Client: The target is a bacterial DUF427 domain-containing protein. Its sequence is: MAKIPSWIRPARENWTYHGQTRPPFAVPPEAGQESVWDYPRPPRIESDSREVVVSRNGIEIARTNRALRVLETASPPTYYLPPLDVRVDYLAEASGDSICEWKGLARYWSVALPDQRLLQNAAWSYEDPFEGCEQIAGYFSFYASLLECYVDGTRVKPQPGTIYGGWVTHEVVGPFKGESGSENW

The starting design is a 68-residue minibinder: MPSRREVARLFIQWLLSKPGIVEFDASYLRKAFPEFLKALGLSAEDYSFDDILRQIRRIVRALRERRQ

Backbone model:
């Protein structure tokens, strides 16, 4: 695991919402639902034993019942799949990088399937996450805007905003970070 | 006046406080840079985007290589 640089750590302190109190605009959850506004900061990582599938045009890229969900205030869960359950032969290194003050430096992967156009930067992983997030080291996460992603047999919807990779299922309610006007969420 | 490396770190910090994930994509960063300069009271006459992007790339490389 990587130590967080001292000049990055203050970014953890800039958020108004930390999961203690829902803002007035939050959608109240019904039975069986979660409000993303109840998710904590620092993020929580939870095991999820439901079956998760990622595919594209009939080609299965991943299938697991050992996913991890990362839960952070305002965002739908981001799903992280263990590398042994991913067809890594369909993943090609991509040049992109990003940083998160909680998870660390992400690397990106393109999805290269037979007879299909390259899906650039369709997946990411944290090879050396910051302390607190070591459980996701080497796990893959996938954009539902580019790939067909399923939880328990139901197709997920992508989180709004092109840089975010949360998966929206019927069990989570927002509004979600990535919607118009959400920068301070 | 802060150095170009310091300004690059401030830019990353400022972006982290907004969307919460910072993509190190030049097109994205270029679009955000003028707003950042205005927010911190810095002048584009003193800090060109290309110089700051160069520093950002050095910072990202250092983060990849500082594994312990």

What is the site like?

Consultant: It spans the target's Trp7 and a neighboring helix, a strand carrying Asp97, Ser98 and Ile99 with Leu105 nearby, and loops around Ile163 and Glu183. The binder meets it with helix 1, the following loop and helix 3. All structures and effects on binding here are computational judgments from a predicted interface, not measurements.

Client: What does L63V do in the binder's helix 3?

Consultant: It is predicted to be very damaging. Leu63 only grazes the target's Pro5, Ile99 and Leu105, yet the valine variant cannot be placed reliably. Such light contacts do not explain so large a loss.

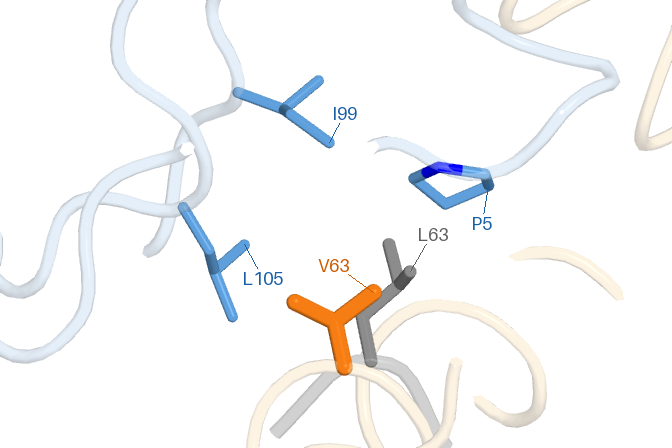
L63V is laid onto the earlier pose, with the old side chain gray, the new one orange, and target Pro5, Ile99 and Leu105 blue. Throughout, dashed lines are the polar contacts of just the one model drawn; a bond that most other predictions lack is treated as absent in the text.

Client: And F24M, in the loop?

Consultant: This variant is predicted to bind far more weakly. Phe24 makes a backbone hydrogen bond with target Asp97 and rests against Asp97, Ser98, Ile99 and Leu105. Methionine leaves the pose uncertain, perhaps because a flexible chain cannot replace a flat ring.

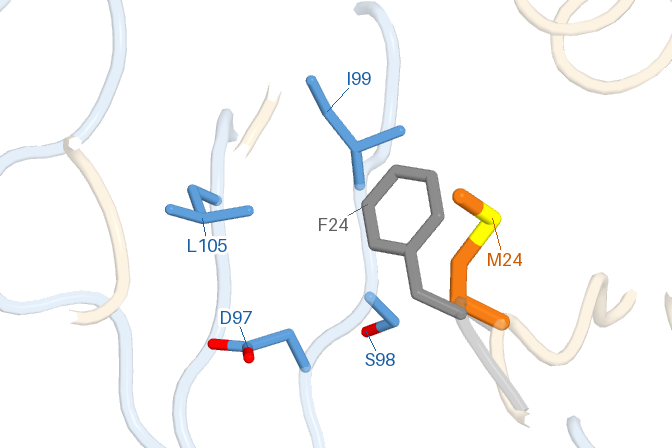
F24M is overlaid on the earlier pose beside target Asp97, Ser98, Ile99 and Leu105.

Client: What about R64Y, in helix 3?

Consultant: Much weaker binding is predicted. Arg64 forms a salt bridge with target Asp97 and lies against Leu105. Tyrosine has no positive charge to offer, which may be why no dependable pose emerges.

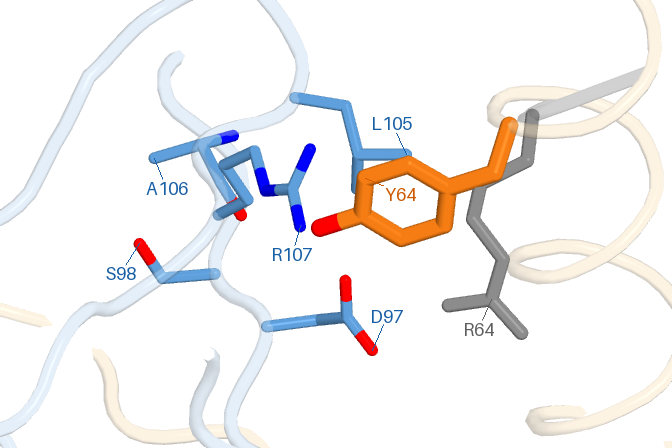
R64Y is laid onto the earlier pose near target Asp97 and Leu105.

Client: How does K18N fare in helix 1?

Consultant: It is predicted to be severely damaging, with no clear placement. Lys18 merely brushes target Trp15, Lys177, Glu183 and Asn184. Losing a positive charge near Glu183 could matter, but the contacts leave the cause open.

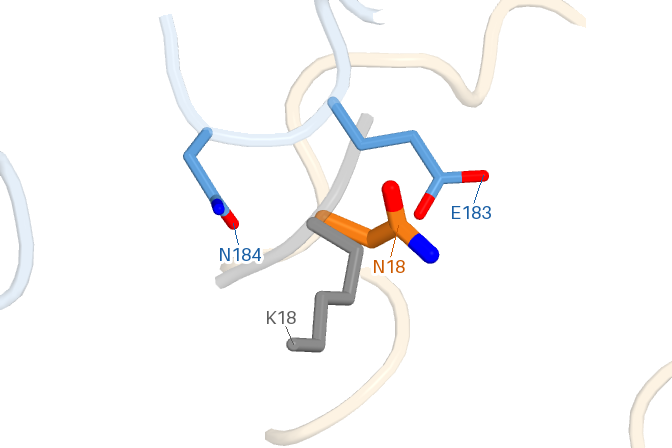
K18N is overlaid on the earlier pose by target Glu183 and Asn184.

Client: And I12V, in the same helix?

Consultant: The prediction is far weaker binding. Ile12 leans on target Trp7, and with valine the pose becomes unreliable. Being one carbon smaller, valine may cover the indole ring less well.

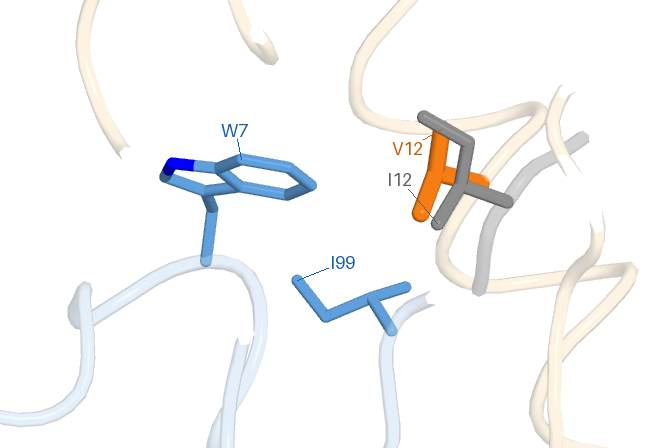
I12V is shown with target Trp7 and Ile99.

Client: What happens with L63H?

Consultant: That edit is predicted to be highly damaging. Leucine's glancing contacts give way to an unsettled pose. Polar histidine may suit the target's nonpolar Pro5, Ile99 and Leu105 poorly, though polarity cannot explain the loss with valine.

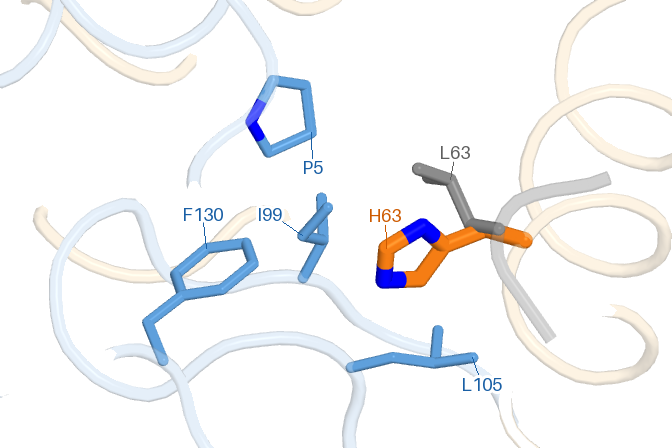
L63H appears among target Pro5, Ile99, Leu105 and Phe130.

Client: What of L16N, in helix 1?

Consultant: It is predicted to bind much more weakly. Leu16 nestles against target Ala11, Ile99, Cys100 and Glu101, whereas asparagine yields no trustworthy pose. A small polar amide probably fits this largely nonpolar spot badly. The starting design remains the incumbent.

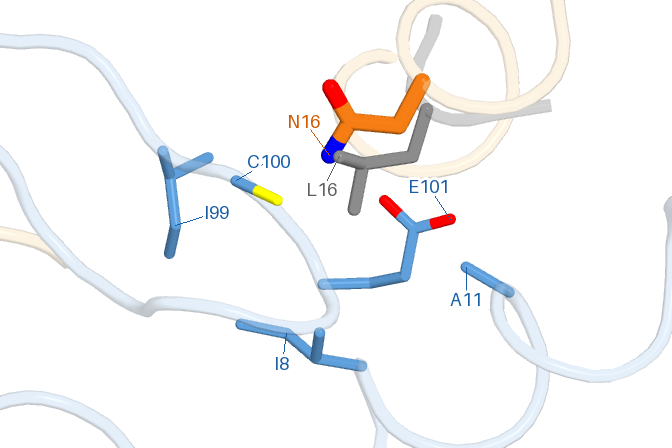
L16N is laid onto the earlier pose near target Ala11, Ile99, Cys100 and Glu101.

Client: And E23P, in the loop?

Consultant: This is predicted to be advantageous, and the variant becomes the incumbent. Glutamate and proline both rest on target Ile163, so no new partner accounts for the gain. Proline may stiffen the backbone between the binder's Val22 and Phe24, which both hydrogen-bond to the target strand. It also removes a charge beside a hydrophobic side chain.

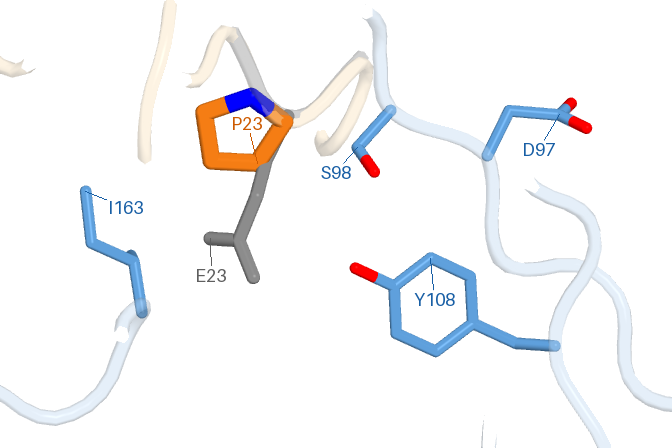
E23P is shown with target Asp97, Ser98, Tyr108 and Ile163.

Client: With Pro23 carried forward, what does F24A do?

Consultant: It is predicted to bind more weakly than the incumbent. Alanine keeps the backbone bond and contact with target Asp97 but no longer reaches Ser98, Ile99 or Leu105, suggesting that the ring's coverage matters. Elsewhere, binder Ile12 gains target Ile99, while binder Leu16 loses Cys100.

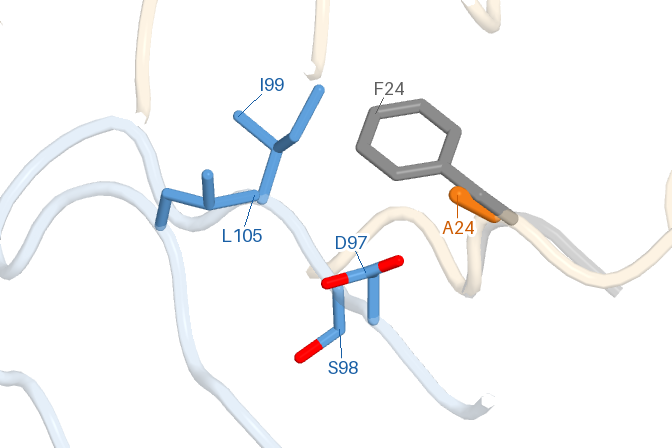
F24A appears beside target Asp97, Ser98, Ile99 and Leu105.

Client: How about L16F?

Consultant: The edit is predicted to be damaging. Phenylalanine keeps target Ala11 and Ile99, trades Cys100 for Trp7 and Ile8, and adds a backbone bond to Ala11. Binder Pro19 swaps target Ile163 for Trp15 and Arg41, and binder Gly20 bonds to Glu101. Meanwhile, target Trp7 loses its contact with Arg9 and its hydrogen bond from Gln13. The larger ring seems to shift helix 1.

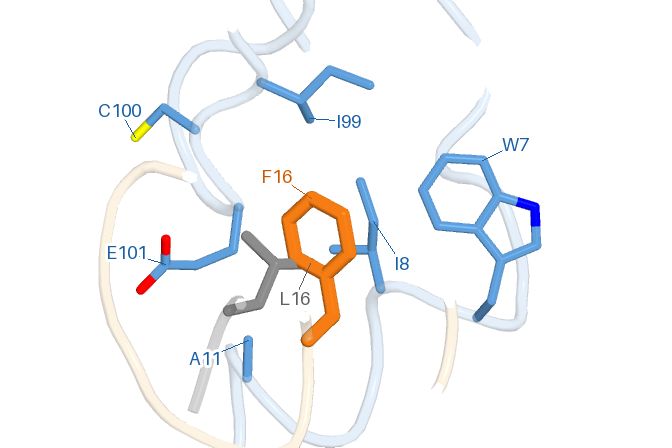
L16F is shown among target Trp7, Ile8, Ala11, Ile99 and Cys100.

Client: And K18Y?

Consultant: Weaker binding is predicted. Tyrosine lies against target Glu183, which lysine only skims, and binder Ser17 gains a hydrogen bond to target Asn14. Those additions may not make up for the positive charge, which asparagine also lacks.

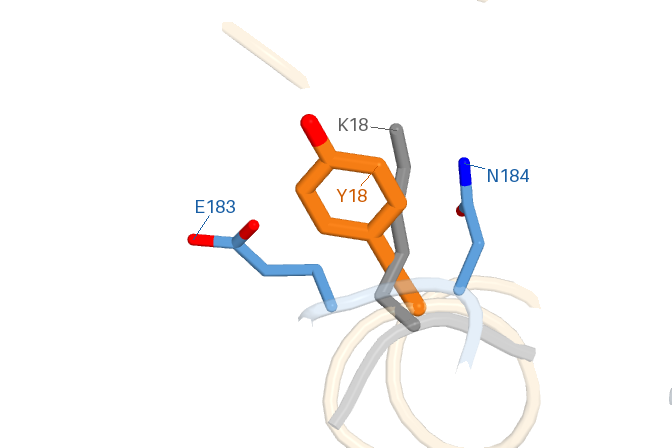
K18Y appears beside target Glu183 and Asn184.

Client: What does L63V do now that Pro23 is present?

Consultant: Here it is predicted to be tolerated, about level with the incumbent, and is not kept. Leucine contacts target Pro5, and valine contacts both Pro5 and Leu105. The contrast with the starting design suggests that Pro23 steadies the interface enough to absorb the edit.

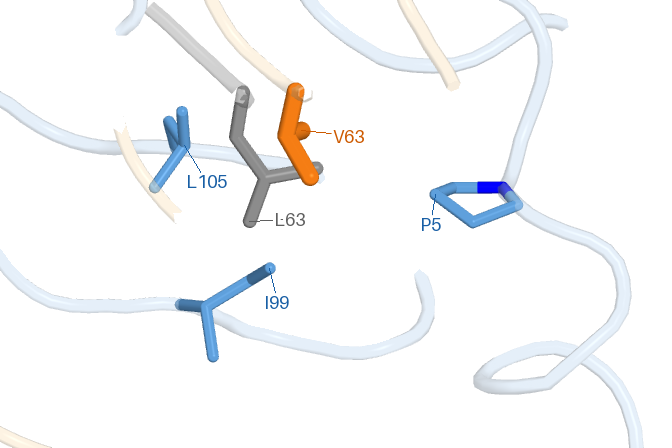
L63V is shown with target Pro5, Ile99 and Leu105.

Client: What about F24Y?

Consultant: This variant is predicted to bind far more weakly. Tyrosine retains the backbone bond and the contacts with target Asp97, Ser98 and Ile99, but loses Leu105. Binder Val22 stops packing against Ile99, and binder Pro19 loses target Ile163 and its bond to Lys177. The added hydroxyl may fit poorly enough to dislodge the loop.

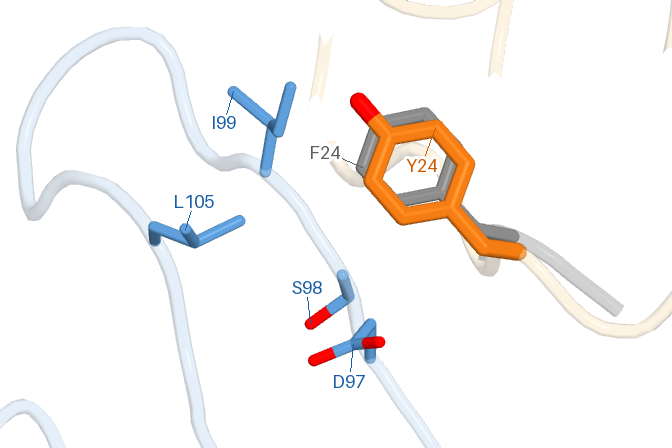
F24Y appears with target Asp97, Ser98, Ile99 and Leu105.

Client: And P19N, at the end of helix 1?

Consultant: It is predicted to bind more tightly and becomes the incumbent. Like proline, Asn19 touches target Ile163 and bonds to Tyr164 through its backbone, although the bond to Lys177 goes. Binder Lys18 gains a backbone bond with target Asn184, and binder Ile21 now meets Ser98 and Ile163. A freer backbone plausibly lets these neighbors settle in.

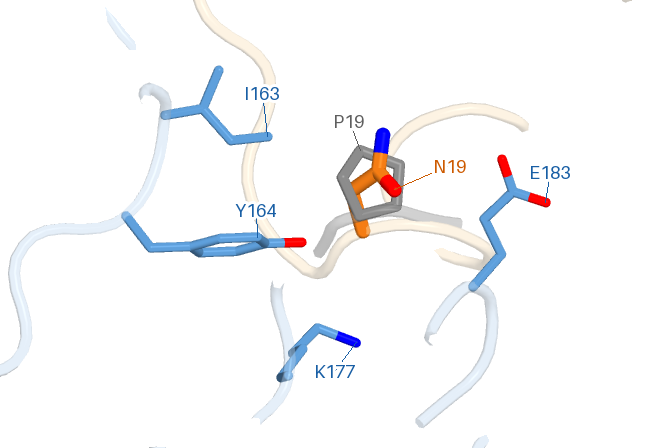
P19N is shown near target Ile163, Tyr164, Lys177 and Glu183.

Client: On top of P19N/E23P, what does R9K do in helix 1?

Consultant: It is predicted to be tolerated, with binding essentially unchanged, so Arg9 stays. Either side chain lies on target Trp7, as suits a long, positively charged residue beside an aromatic ring. A new backbone bond from binder Lys18 to target Lys177 brings no evident benefit.

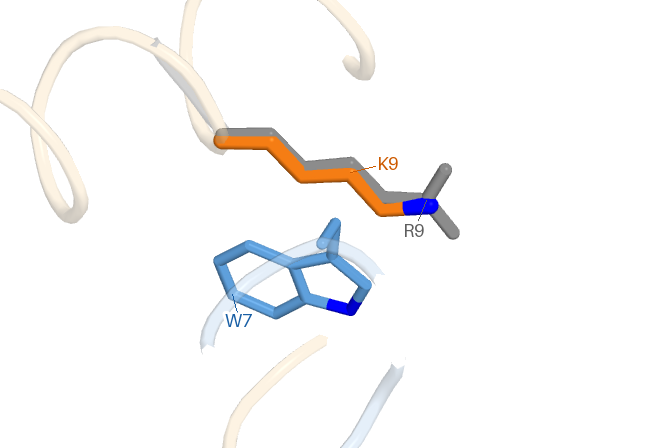
R9K appears beside target Trp7.

Client: And K18R?

Consultant: The predicted effect is neutral, and the incumbent stands. Lys18 by now forms a salt bridge with target Glu183, alongside its backbone bond with Asn184. Arginine preserves both, consistent with charge being what counts. Extra hydrogen bonds, from its backbone to target Lys177 and from binder Ser17 to target Asn14, make no clear difference.

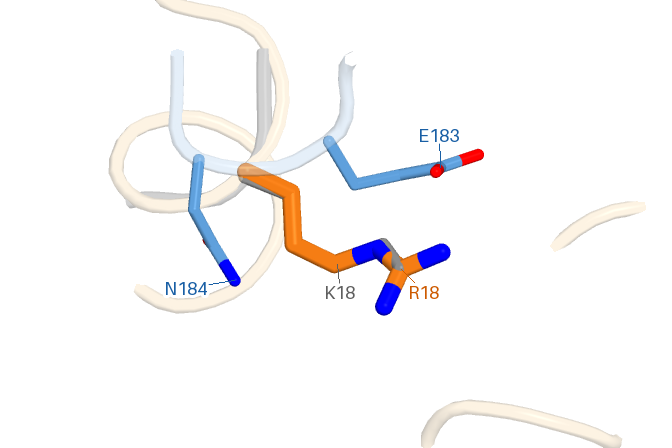
K18R is shown with target Glu183 and Asn184.

Client: Which design comes out best overall?

Consultant: The P19N/E23P variant, predicted to bind far more tightly than the start, with a confidently modelled interface: MPSRREVARLFIQWLLSKNGIVPFDASYLRKAFPEFLKALGLSAEDYSFDDILRQIRRIVRALRERRQ

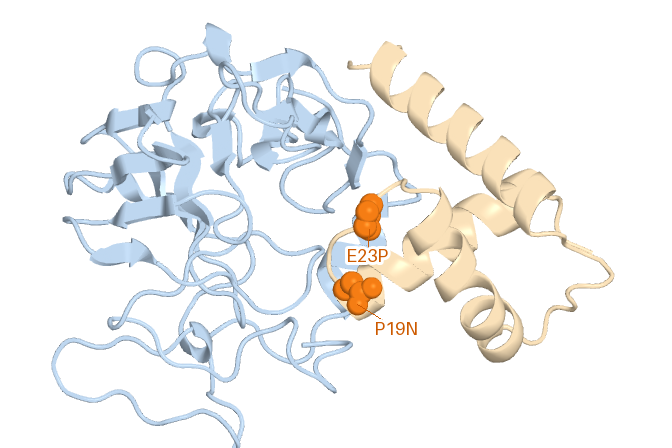
The whole final complex shows the target in pale blue and the binder in pale orange, with Asn19 and Pro23 as orange spheres.

Client: So what does this target want from a binder?

Consultant: The predictions favor a loop whose Val22 and Phe24 pair by backbone bonds with target Ile99 and Asp97, with proline between them and asparagine at 19. Position 24 favors phenylalanine over methionine, alanine or tyrosine.

In helix 1, they favor Ile12 and either arginine or lysine at 9 against target Trp7, a medium-sized hydrophobic leucine at 16, and a positive charge at 18 facing target Glu183. In helix 3, they favor Arg64 opposite target Asp97, and leucine at 63, where valine is tolerated only with Pro23 present.

They argue against shrinking Ile12, making 16 polar or bulkier, putting histidine at 63, or removing the charge at 18 or 64. Added contacts alone do not ensure tighter predicted binding.